Mutating a minibinder against a DinB family protein

The target was a DinB family protein from Acidobacteriaceae.

Target sequence: MHPTFESVQQAYAEALGGVSAAKAQIRPDADPGKWCAQEVIEHLILTYRSTAEVLEERLRKGRPTLAPLLPAHESSWRATIMAGRFPGGGKAPDRVRPGQLQLGELSGLQLAAKFKLELARVDGLLDECAEKFGSQPMASHFAFGPLTADQWREFHAVHARHHLTQLSRILSSVH

Starting binder sequence: MFDDELYEKFILLFEKFYKKYFGKTASPETAREYALAFYYYYQDEGDGDPDESLDEAFDRAFSLFLFYDD

This is the structural model for those sequences.
């Protein structure tokens, strides 16, 4: 797996190590609007599956995106990915909200394994798209516009690090 | 042959989903900029699924934009 994604996977494996299935289900502050540890991982899995769908469609069409890079895309990239952080605050879109996967109650080890599997699938699709289309932007992201394989990895790494901070906070606040 | 009517629909859709996911009203400038982004995205990515509504296509694309206010 690409070093950028390997670094992310290793950090999640460490954070989830030793977490029981029961602990992974506990919501911080007894707030029904907050995610538990498993729900954070389910959001990430859904996010990776959403990217996989986009990349699989590019492979089916046999061509990279024709969508243009616009000034709004460049501004968003600079404010988030180049800054190394997401500001937070919005709700996850319905397609990537937890509760859709019907995985049952999983331990930290099981969650880390599923996380690694889905991340590796995106990594493989990015390699396949780069092999077929070259180093040009391959698929467009709504906020960031057309992205190369390396830019898709940067986006997912920054997004995963944002949620790693959230995950660590949740795990430190529950027993 | 830019489709002004379609673009205007995307402005409304952006305002709708921005309000839904951020709890705030998007500025007119932000709505116009991202509606234009989605206009070109939809022309290229929309693939012509006859059973997918414009709302569904927009929501499918509107994935990670929303993490500004947690």
């Amino acid at each position: 797996m690409h070093p950028t994604f390997e670094s992310v996977q290793q950090a999640y494996a460490e954070a989830l190590g030793g977490v029981s299935a029961a602990k992974a289900q506990i919501r911080p502050d007894a707030d029904p609007g907050k995610w538990c540890a498993q729900e954070v991982i389910e959001h990430l899995i859904l996010t990776y599956r959403s990217t996989a769908e986009v990349l699989e469609e590019r492979l089916r069409k046999g061509r990279p995106t024709l969508a243009p890079l616009l000034p709004a895309h460049e501004s968003s990239w600079r404010a988030t990915i180049m800054a190394g952080r997401f500001p937070g605050g919005g709700k996850a879109p319905d397609r990537v909200r937890p509760g859709q996967l019907q995985l049952g109650e999983l331990s930290g080890l099981q969650l880390a394994a599923k996380f690694k599997l889905e991340l590796a699938r995106v990594d493989g699709l990015l390699d396949e798209c780069a092999e077929k289309f070259g180093s040009q932007p391959m698929a467009s992201h709504f906020a960031f516009g057309p992205l190369t394989a390396d830019q898709w990895r940067e986006f997912h790494a920054v997004h995963a690090r944002h949620h790693l901070t959230q995950l660590s906070r949740i795990l430190s606040s529950v027993h | 042959m830019f489709d002004d009517e379609l673009y205007e629909k995307f402005i409304l859709l952006f305002e709708k989903f921005y309000k839904k996911y951020f709890g705030k009203t998007a500025s007119p400038e932000t709505a116009r900029e991202y509606a234009l982004a989605f206009y070109y995205y939809y022309q290229d990515e929309g693939d012509g699924d006859p059973d997918e509504s414009l709302d569904e296509a927009f929501d499918r694309a509107f994935s990670l934009f929303l993490f500004y206010d947690d």

All structures and outcomes here were predicted by computation, and none was measured.

The first step made E33K/L36I in the binder's second helix, where Glu33 only grazed the target's Ala72 and Leu36 rested on its Leu70. Versus the starting design, the variant was probably an equally good binder. Lys33 settled against Ala72 while Ile36 drew back from Leu70, so a small gain may have offset a small loss. Neither mutation was kept.

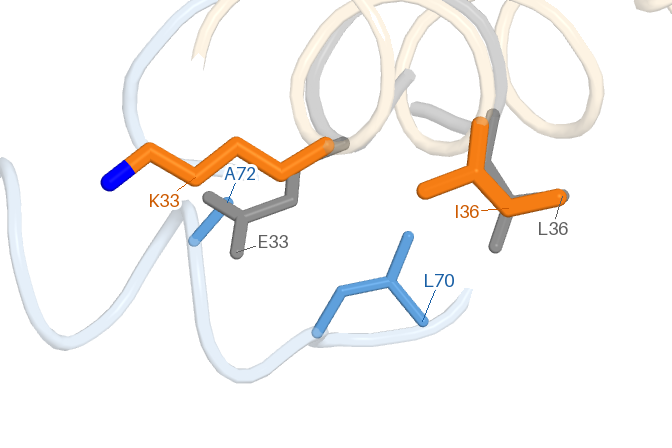
E33K/L36I near the target's Leu70 and Ala72, with old side chains in gray, new ones in orange and target residues in blue. Each close-up shows one of several predicted models, with close polar atoms joined by dashes; some don't hold up in repeat predictions, and the text doesn't count them.

Next came Y68Q in the binder's C-terminal tail, where Tyr68 lay against the target's Pro87. The mutation was expected to leave binding as it was, and it was set aside. Gln68 touched both Pro87 and Gly90, which suggested that this glycine-rich target loop did not require an aromatic partner.

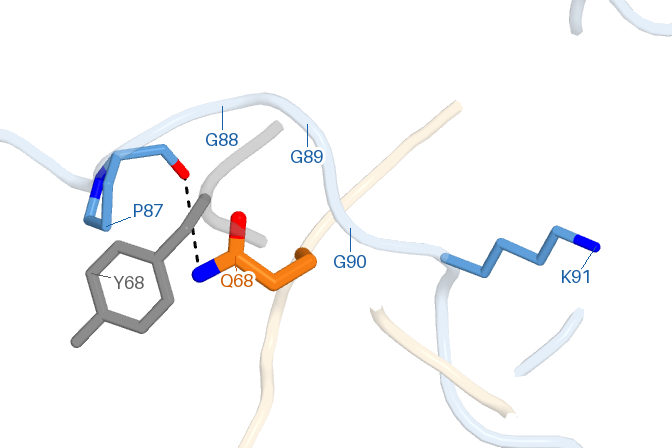
Y68Q beside target residues Pro87 to Lys91, with the old binder laid onto the new pose.

L64F altered the third helix, where Leu64 brushed the target's His141 and Phe155. In the prediction, this variant bound about as strongly as the starting design. Phe64 reached the target's Ser50, Thr51, Val54 and His141, with a backbone hydrogen bond to the last. The contacts did not explain why this brought no gain, and leucine stayed.

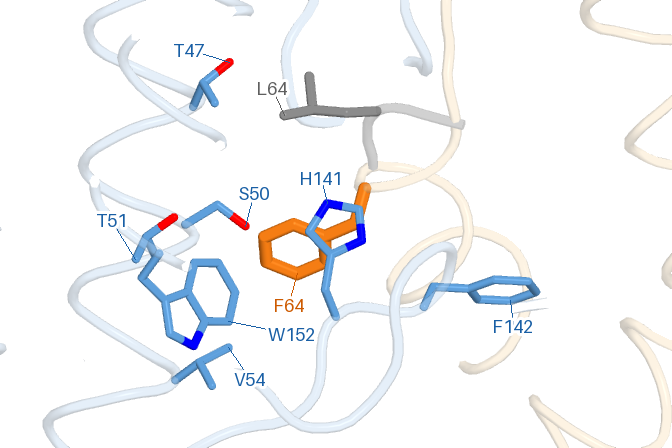
L64F among the target's Ser50, Thr51, Val54 and His141.

A37G/E45N changed two residues in the second helix. Ala37 had leaned on the target's His73, and Glu45 had formed a salt bridge with its Arg58. Given this pair, the model expected improved binding, and the variant became the best design so far. Gly37 made only faint contact with the target's Leu70 and His73, while Asn45 held Arg58 through a hydrogen bond. Elsewhere, the binder's Tyr40, Leu64 and Leu66 gained contacts with the target's Ala67, Ser50 and Phe86, respectively, although its Asp44 lost backbone hydrogen bonds. The smaller side chains may have let the binder settle differently, but neither mutation could be credited alone.

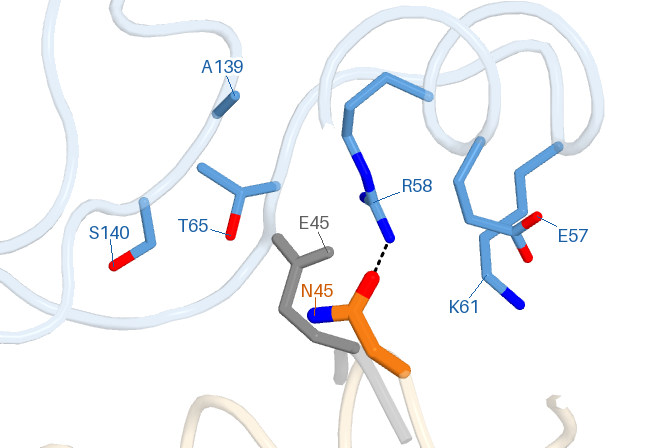
E45N near the target's Glu57, Arg58 and Lys61.

Y21V was then tried in the first helix. Tyr21 stretched along the target's Ala92, Pro93 and Asp94, with hydrogen bonds to the backbone at Lys91 and Asp94. Compared with the best design so far, the variant was probably just as good a binder. Val21 kept the backbone bond to Lys91 and touched Gly90, and new contacts from the binder's Tyr68 and Asp69 may have made up for the missing ring. Tyrosine was retained.

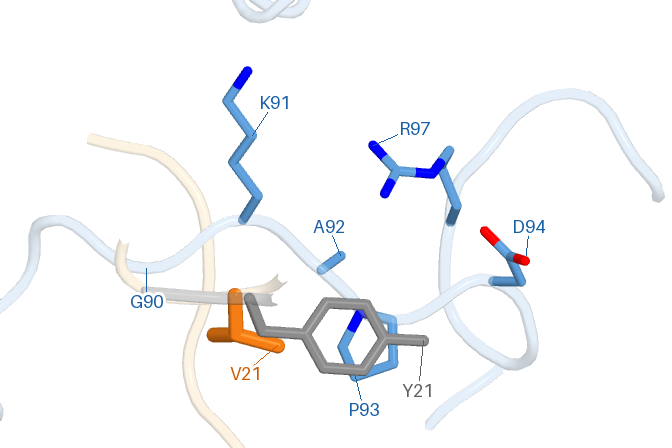
Y21V along the target loop from Gly90 to Asp94.

L64F returned on the new background, in which Leu64 already met the target's Ser50, His141 and Trp152. It was again expected to leave binding unchanged, and was not adopted. Phe64 traded Trp152 for the target's Thr51 and Val54 and kept the backbone hydrogen bond to His141. Either hydrophobic side chain apparently filled this site adequately.

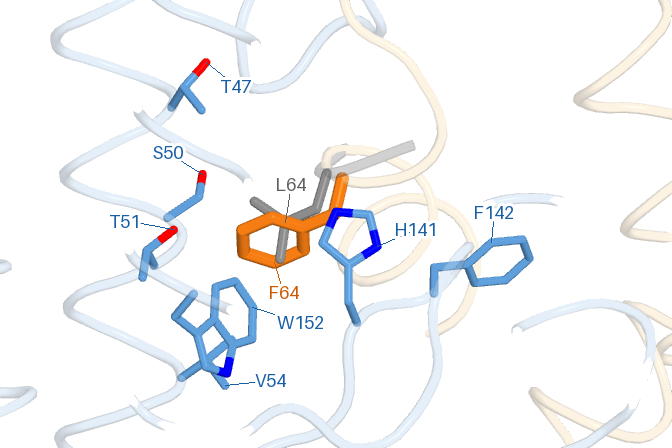
L64F with the target's Ser50, Thr51, Val54, His141 and Trp152.

F67Q/D69W changed the tail, where Phe67 lay along the target's Gly90, Lys91 and Ala92 and Asp69 had no lasting partner. The variant was predicted to bind less strongly than the best design so far, and was dropped. Residue 67 moved to the target's Thr47 and Phe155 and formed hydrogen bonds with His43, His141 and His159, while Trp69 met Pro87. Burying a polar amide means stripping away its water, and tryptophan demands room, so either mutation could have been responsible.

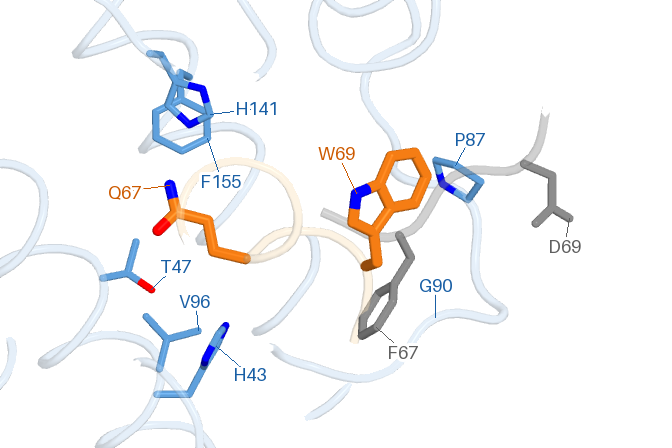
F67Q/D69W near the target's His43, Thr47, Pro87, His141 and Phe155, with the old binder laid onto the new pose.

Y41R replaced a second-helix tyrosine that sat against Ser140, on a target strand. With this mutation the model expected better binding, so it joined A37G/E45N in the best design so far. Arg41 kept the contact and added a hydrogen bond to the Ser140 backbone, a natural role for a long, flexible hydrogen-bond donor. The binder's Asp59 also gained a salt bridge with the target's Arg95, and like-charge encounters between Asp59 and the target's Asp94, and between the binder's Arg60 and Arg95, disappeared. Both the new bond and the better charge arrangement may have helped.

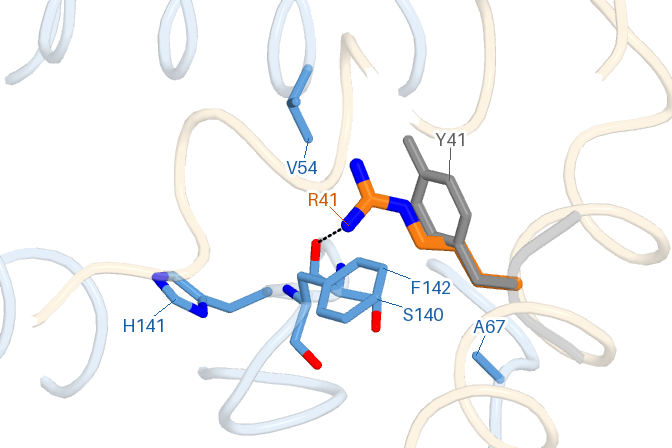
Y41R beside the target's Ser140, His141 and Phe142.

The following step combined L36W/D69E. Leu36 rested on the target's Leu70, while Asp69 now touched its Gly88 and shared a backbone hydrogen bond with Gly90. Against the best design so far, the variant was probably a far weaker binder, and it was discarded. Trp36 still met Leu70, and Glu69 moved to the target's Trp35 and Lys91 and formed a salt bridge with Arg97. However, the binder's Arg60 lost a salt bridge with the target's Glu57 and came near Arg95 again, and Arg41 and Leu64 lost packing contacts. Either larger side chain may have unsettled the wider interface.

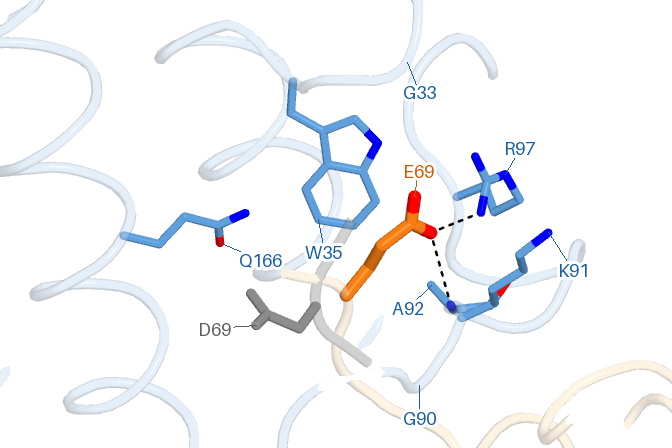
D69E near the target's Trp35, Lys91, Ala92, Arg97 and Gln166.

L36I/D70E again changed the leucine facing the target's Leu70, along with the terminal Asp70, which had a hydrogen bond to the target's Trp35 and a salt bridge to Arg97. The pair was expected to weaken binding greatly and was not kept. Glu70 preserved both interactions, but Ile36 scarcely reached Leu70, and the binder's Asp59 and Arg60 lost their salt bridges to the target's Arg95 and Glu57. L36I had been tolerated in the first step, which cast some suspicion on D70E, though the background and partner mutation had differed.

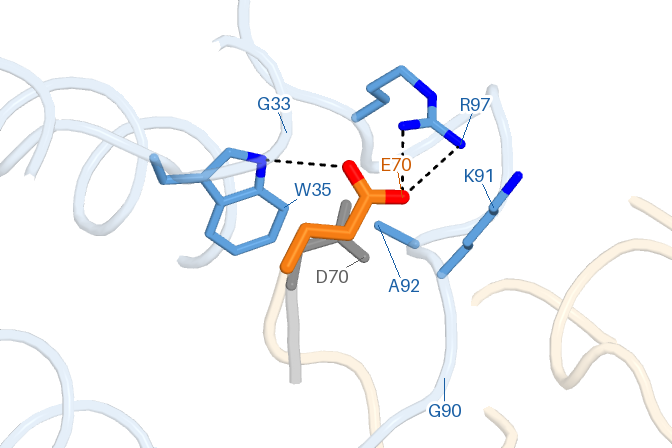
D70E near the target's Trp35 and Arg97.

F67L was tested alone, at a stage when Phe67 touched the target's Pro87 and made a backbone hydrogen bond with Gly90. The modelled variant bound about as strongly as the best design so far, which stayed in place. Leu67 merely skimmed the target's Pro93, and the neighboring tail residues lost contacts too. This suggested that the tail's particular hold on the loop contributed little.

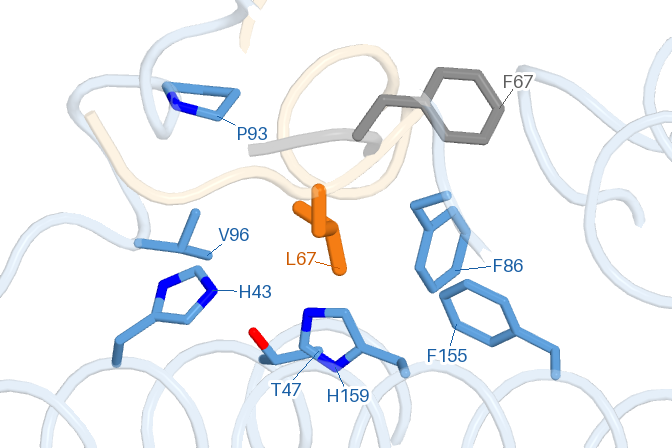
F67L among the target's Phe86, Pro93, Phe155 and His159.

D70Q put a neutral amide in place of the aspartate bonded to the target's Trp35 and Arg97. Given this mutation, the model expected diminished binding, and Asp70 was retained. Gln70 lay against the target's Trp35 and Lys91 without the hydrogen bond or salt bridge, and the binder's Lys20 and Tyr21 lost their polar links to the target's Asp94. The charge may have mattered, but since the glutamate variant had also fared poorly, so may the short side chain.

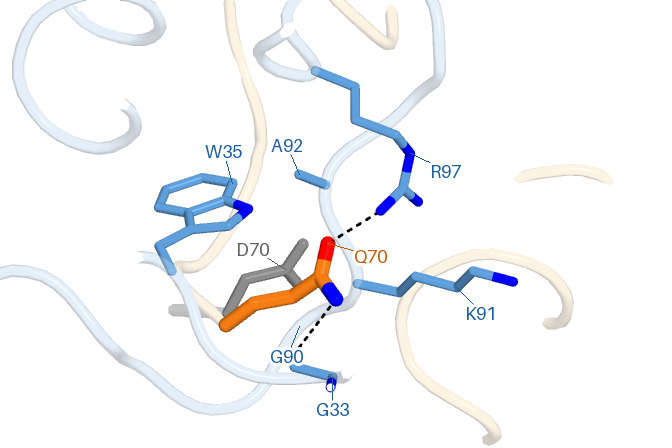
D70Q near the target's Trp35, Lys91 and Arg97.

D59N neutralized the third-helix aspartate that formed a salt bridge with the target's Arg95. Relative to the best design so far, this was probably an equally good binder, and it was not carried forward. Asn59 still touched Arg95, and the binder's Asp47 picked up a salt bridge with the target's Lys61. Either the new pair compensated or the old one had been worth little.

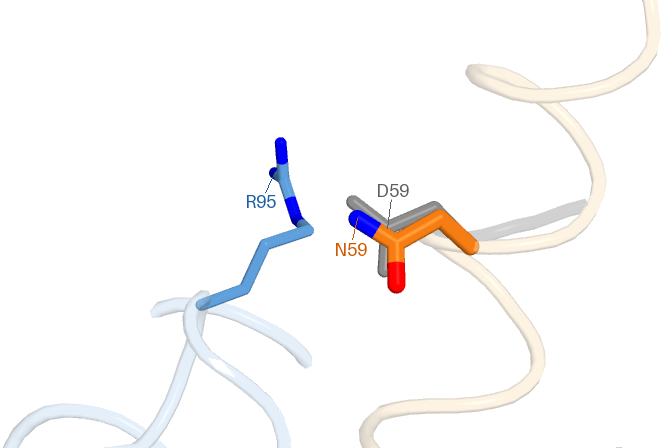
D59N beside the target's Arg95.

R60Y changed the adjacent arginine, which paired with the target's Glu57 and lay against its Arg95. The mutation was expected to weaken binding sharply, and it was rejected. Tyr60 touched the target's Ser50 and Arg95 but could not replace the salt bridge, and the binder's Tyr21, Glu33 and Tyr34 each lost a contact. Losing the charge and inserting a rigid ring may both have disturbed how the binder sat.

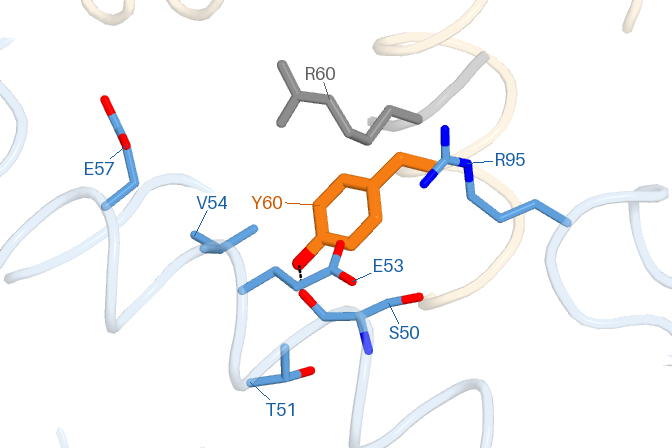
R60Y among the target's Ser50, Glu57 and Arg95.

F38Y added a hydroxyl to a second-helix ring that pressed against the target's Phe142. The variant was predicted to bind as strongly as the best design so far, and phenylalanine stayed. Tyr38 kept the same contact and made no new hydrogen bond to the target, so the ring was presumably what counted.

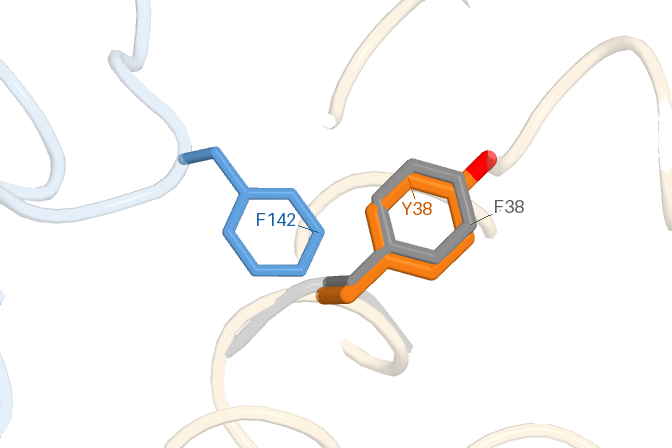
F38Y against the target's Phe142.

D69S shortened the tail residue that touched the target's Gly88 and bonded through its backbone to Gly90. Here the model expected improved binding, and the mutation was kept. Ser69 only grazed the target's His163, while the binder's Tyr68 gained contact with Pro87 and left Ala92 and Pro93. The direct contacts did not explain the gain. A small, neutral residue may have let the tail settle more comfortably, consistent with the poorer tryptophan and glutamate variants, although each of those carried a second mutation.

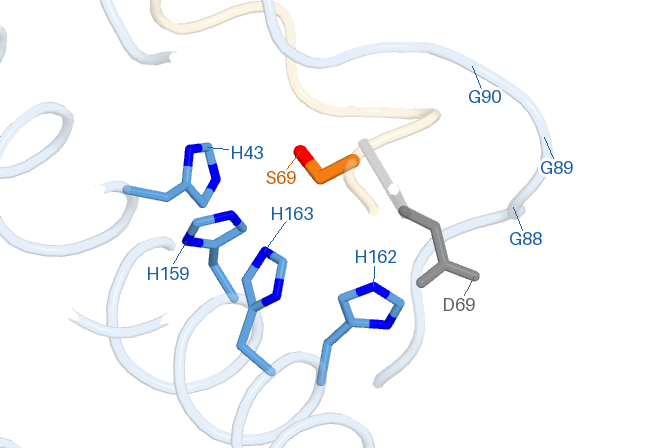
D69S near the target's Gly88, Gly90 and His163.

The best design overall carried A37G/Y41R/E45N/D69S. It was predicted to bind far better than the starting design, with a confidently modelled interface.

Final binder sequence: MFDDELYEKFILLFEKFYKKYFGKTASPETAREYALGFYYRYQDNGDGDPDESLDEAFDRAFSLFLFYSD

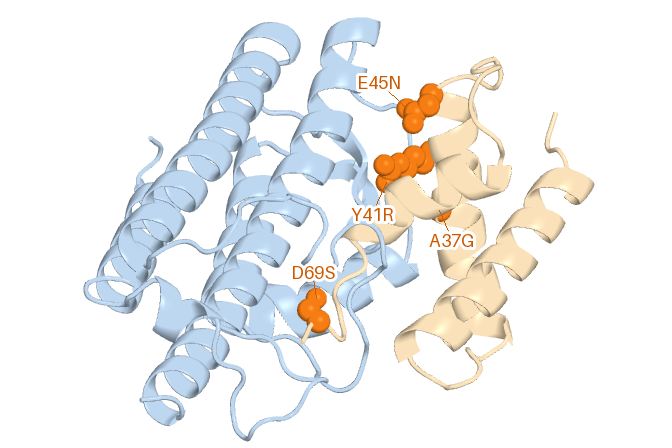
The final complex, with the target in pale blue, the binder in pale orange and the side chains that differ from the start as orange spheres.

The predictions favored a binder that surrounded the target's Phe142 with aromatic rings, supplied by Phe14, Tyr34, Phe38, Phe58, Phe62 and Phe65. Of these, only position 38 was varied, and it accepted tyrosine. Leucine or phenylalanine suited binder position 64, beside the target's Ser50 and His141. Around this core, the favored polar residues were Arg41, bonded to the target's Ser140 backbone, and Asn45, introduced together with Gly37, facing its Arg58 and Lys61. The binder's Asp44, never mutated, held salt bridges to the target's Arg58 and Arg63, and Lys20 and Tyr21 engaged its Asp94, though valine could stand in at position 21.

The predictions also favored a small, neutral residue at binder position 69 and keeping Arg60 and Asp70, even though neither showed its earlier salt bridge in the final model. They argued against tyrosine at 60 and glutamine at 70 and, less certainly because the mutations came in pairs, against tryptophan at 36, glutamine at 67, larger residues at 69 and glutamate at 70. Extra contacts at a mutated site did not reliably improve predicted binding, and the largest setbacks all came with losses elsewhere in the interface.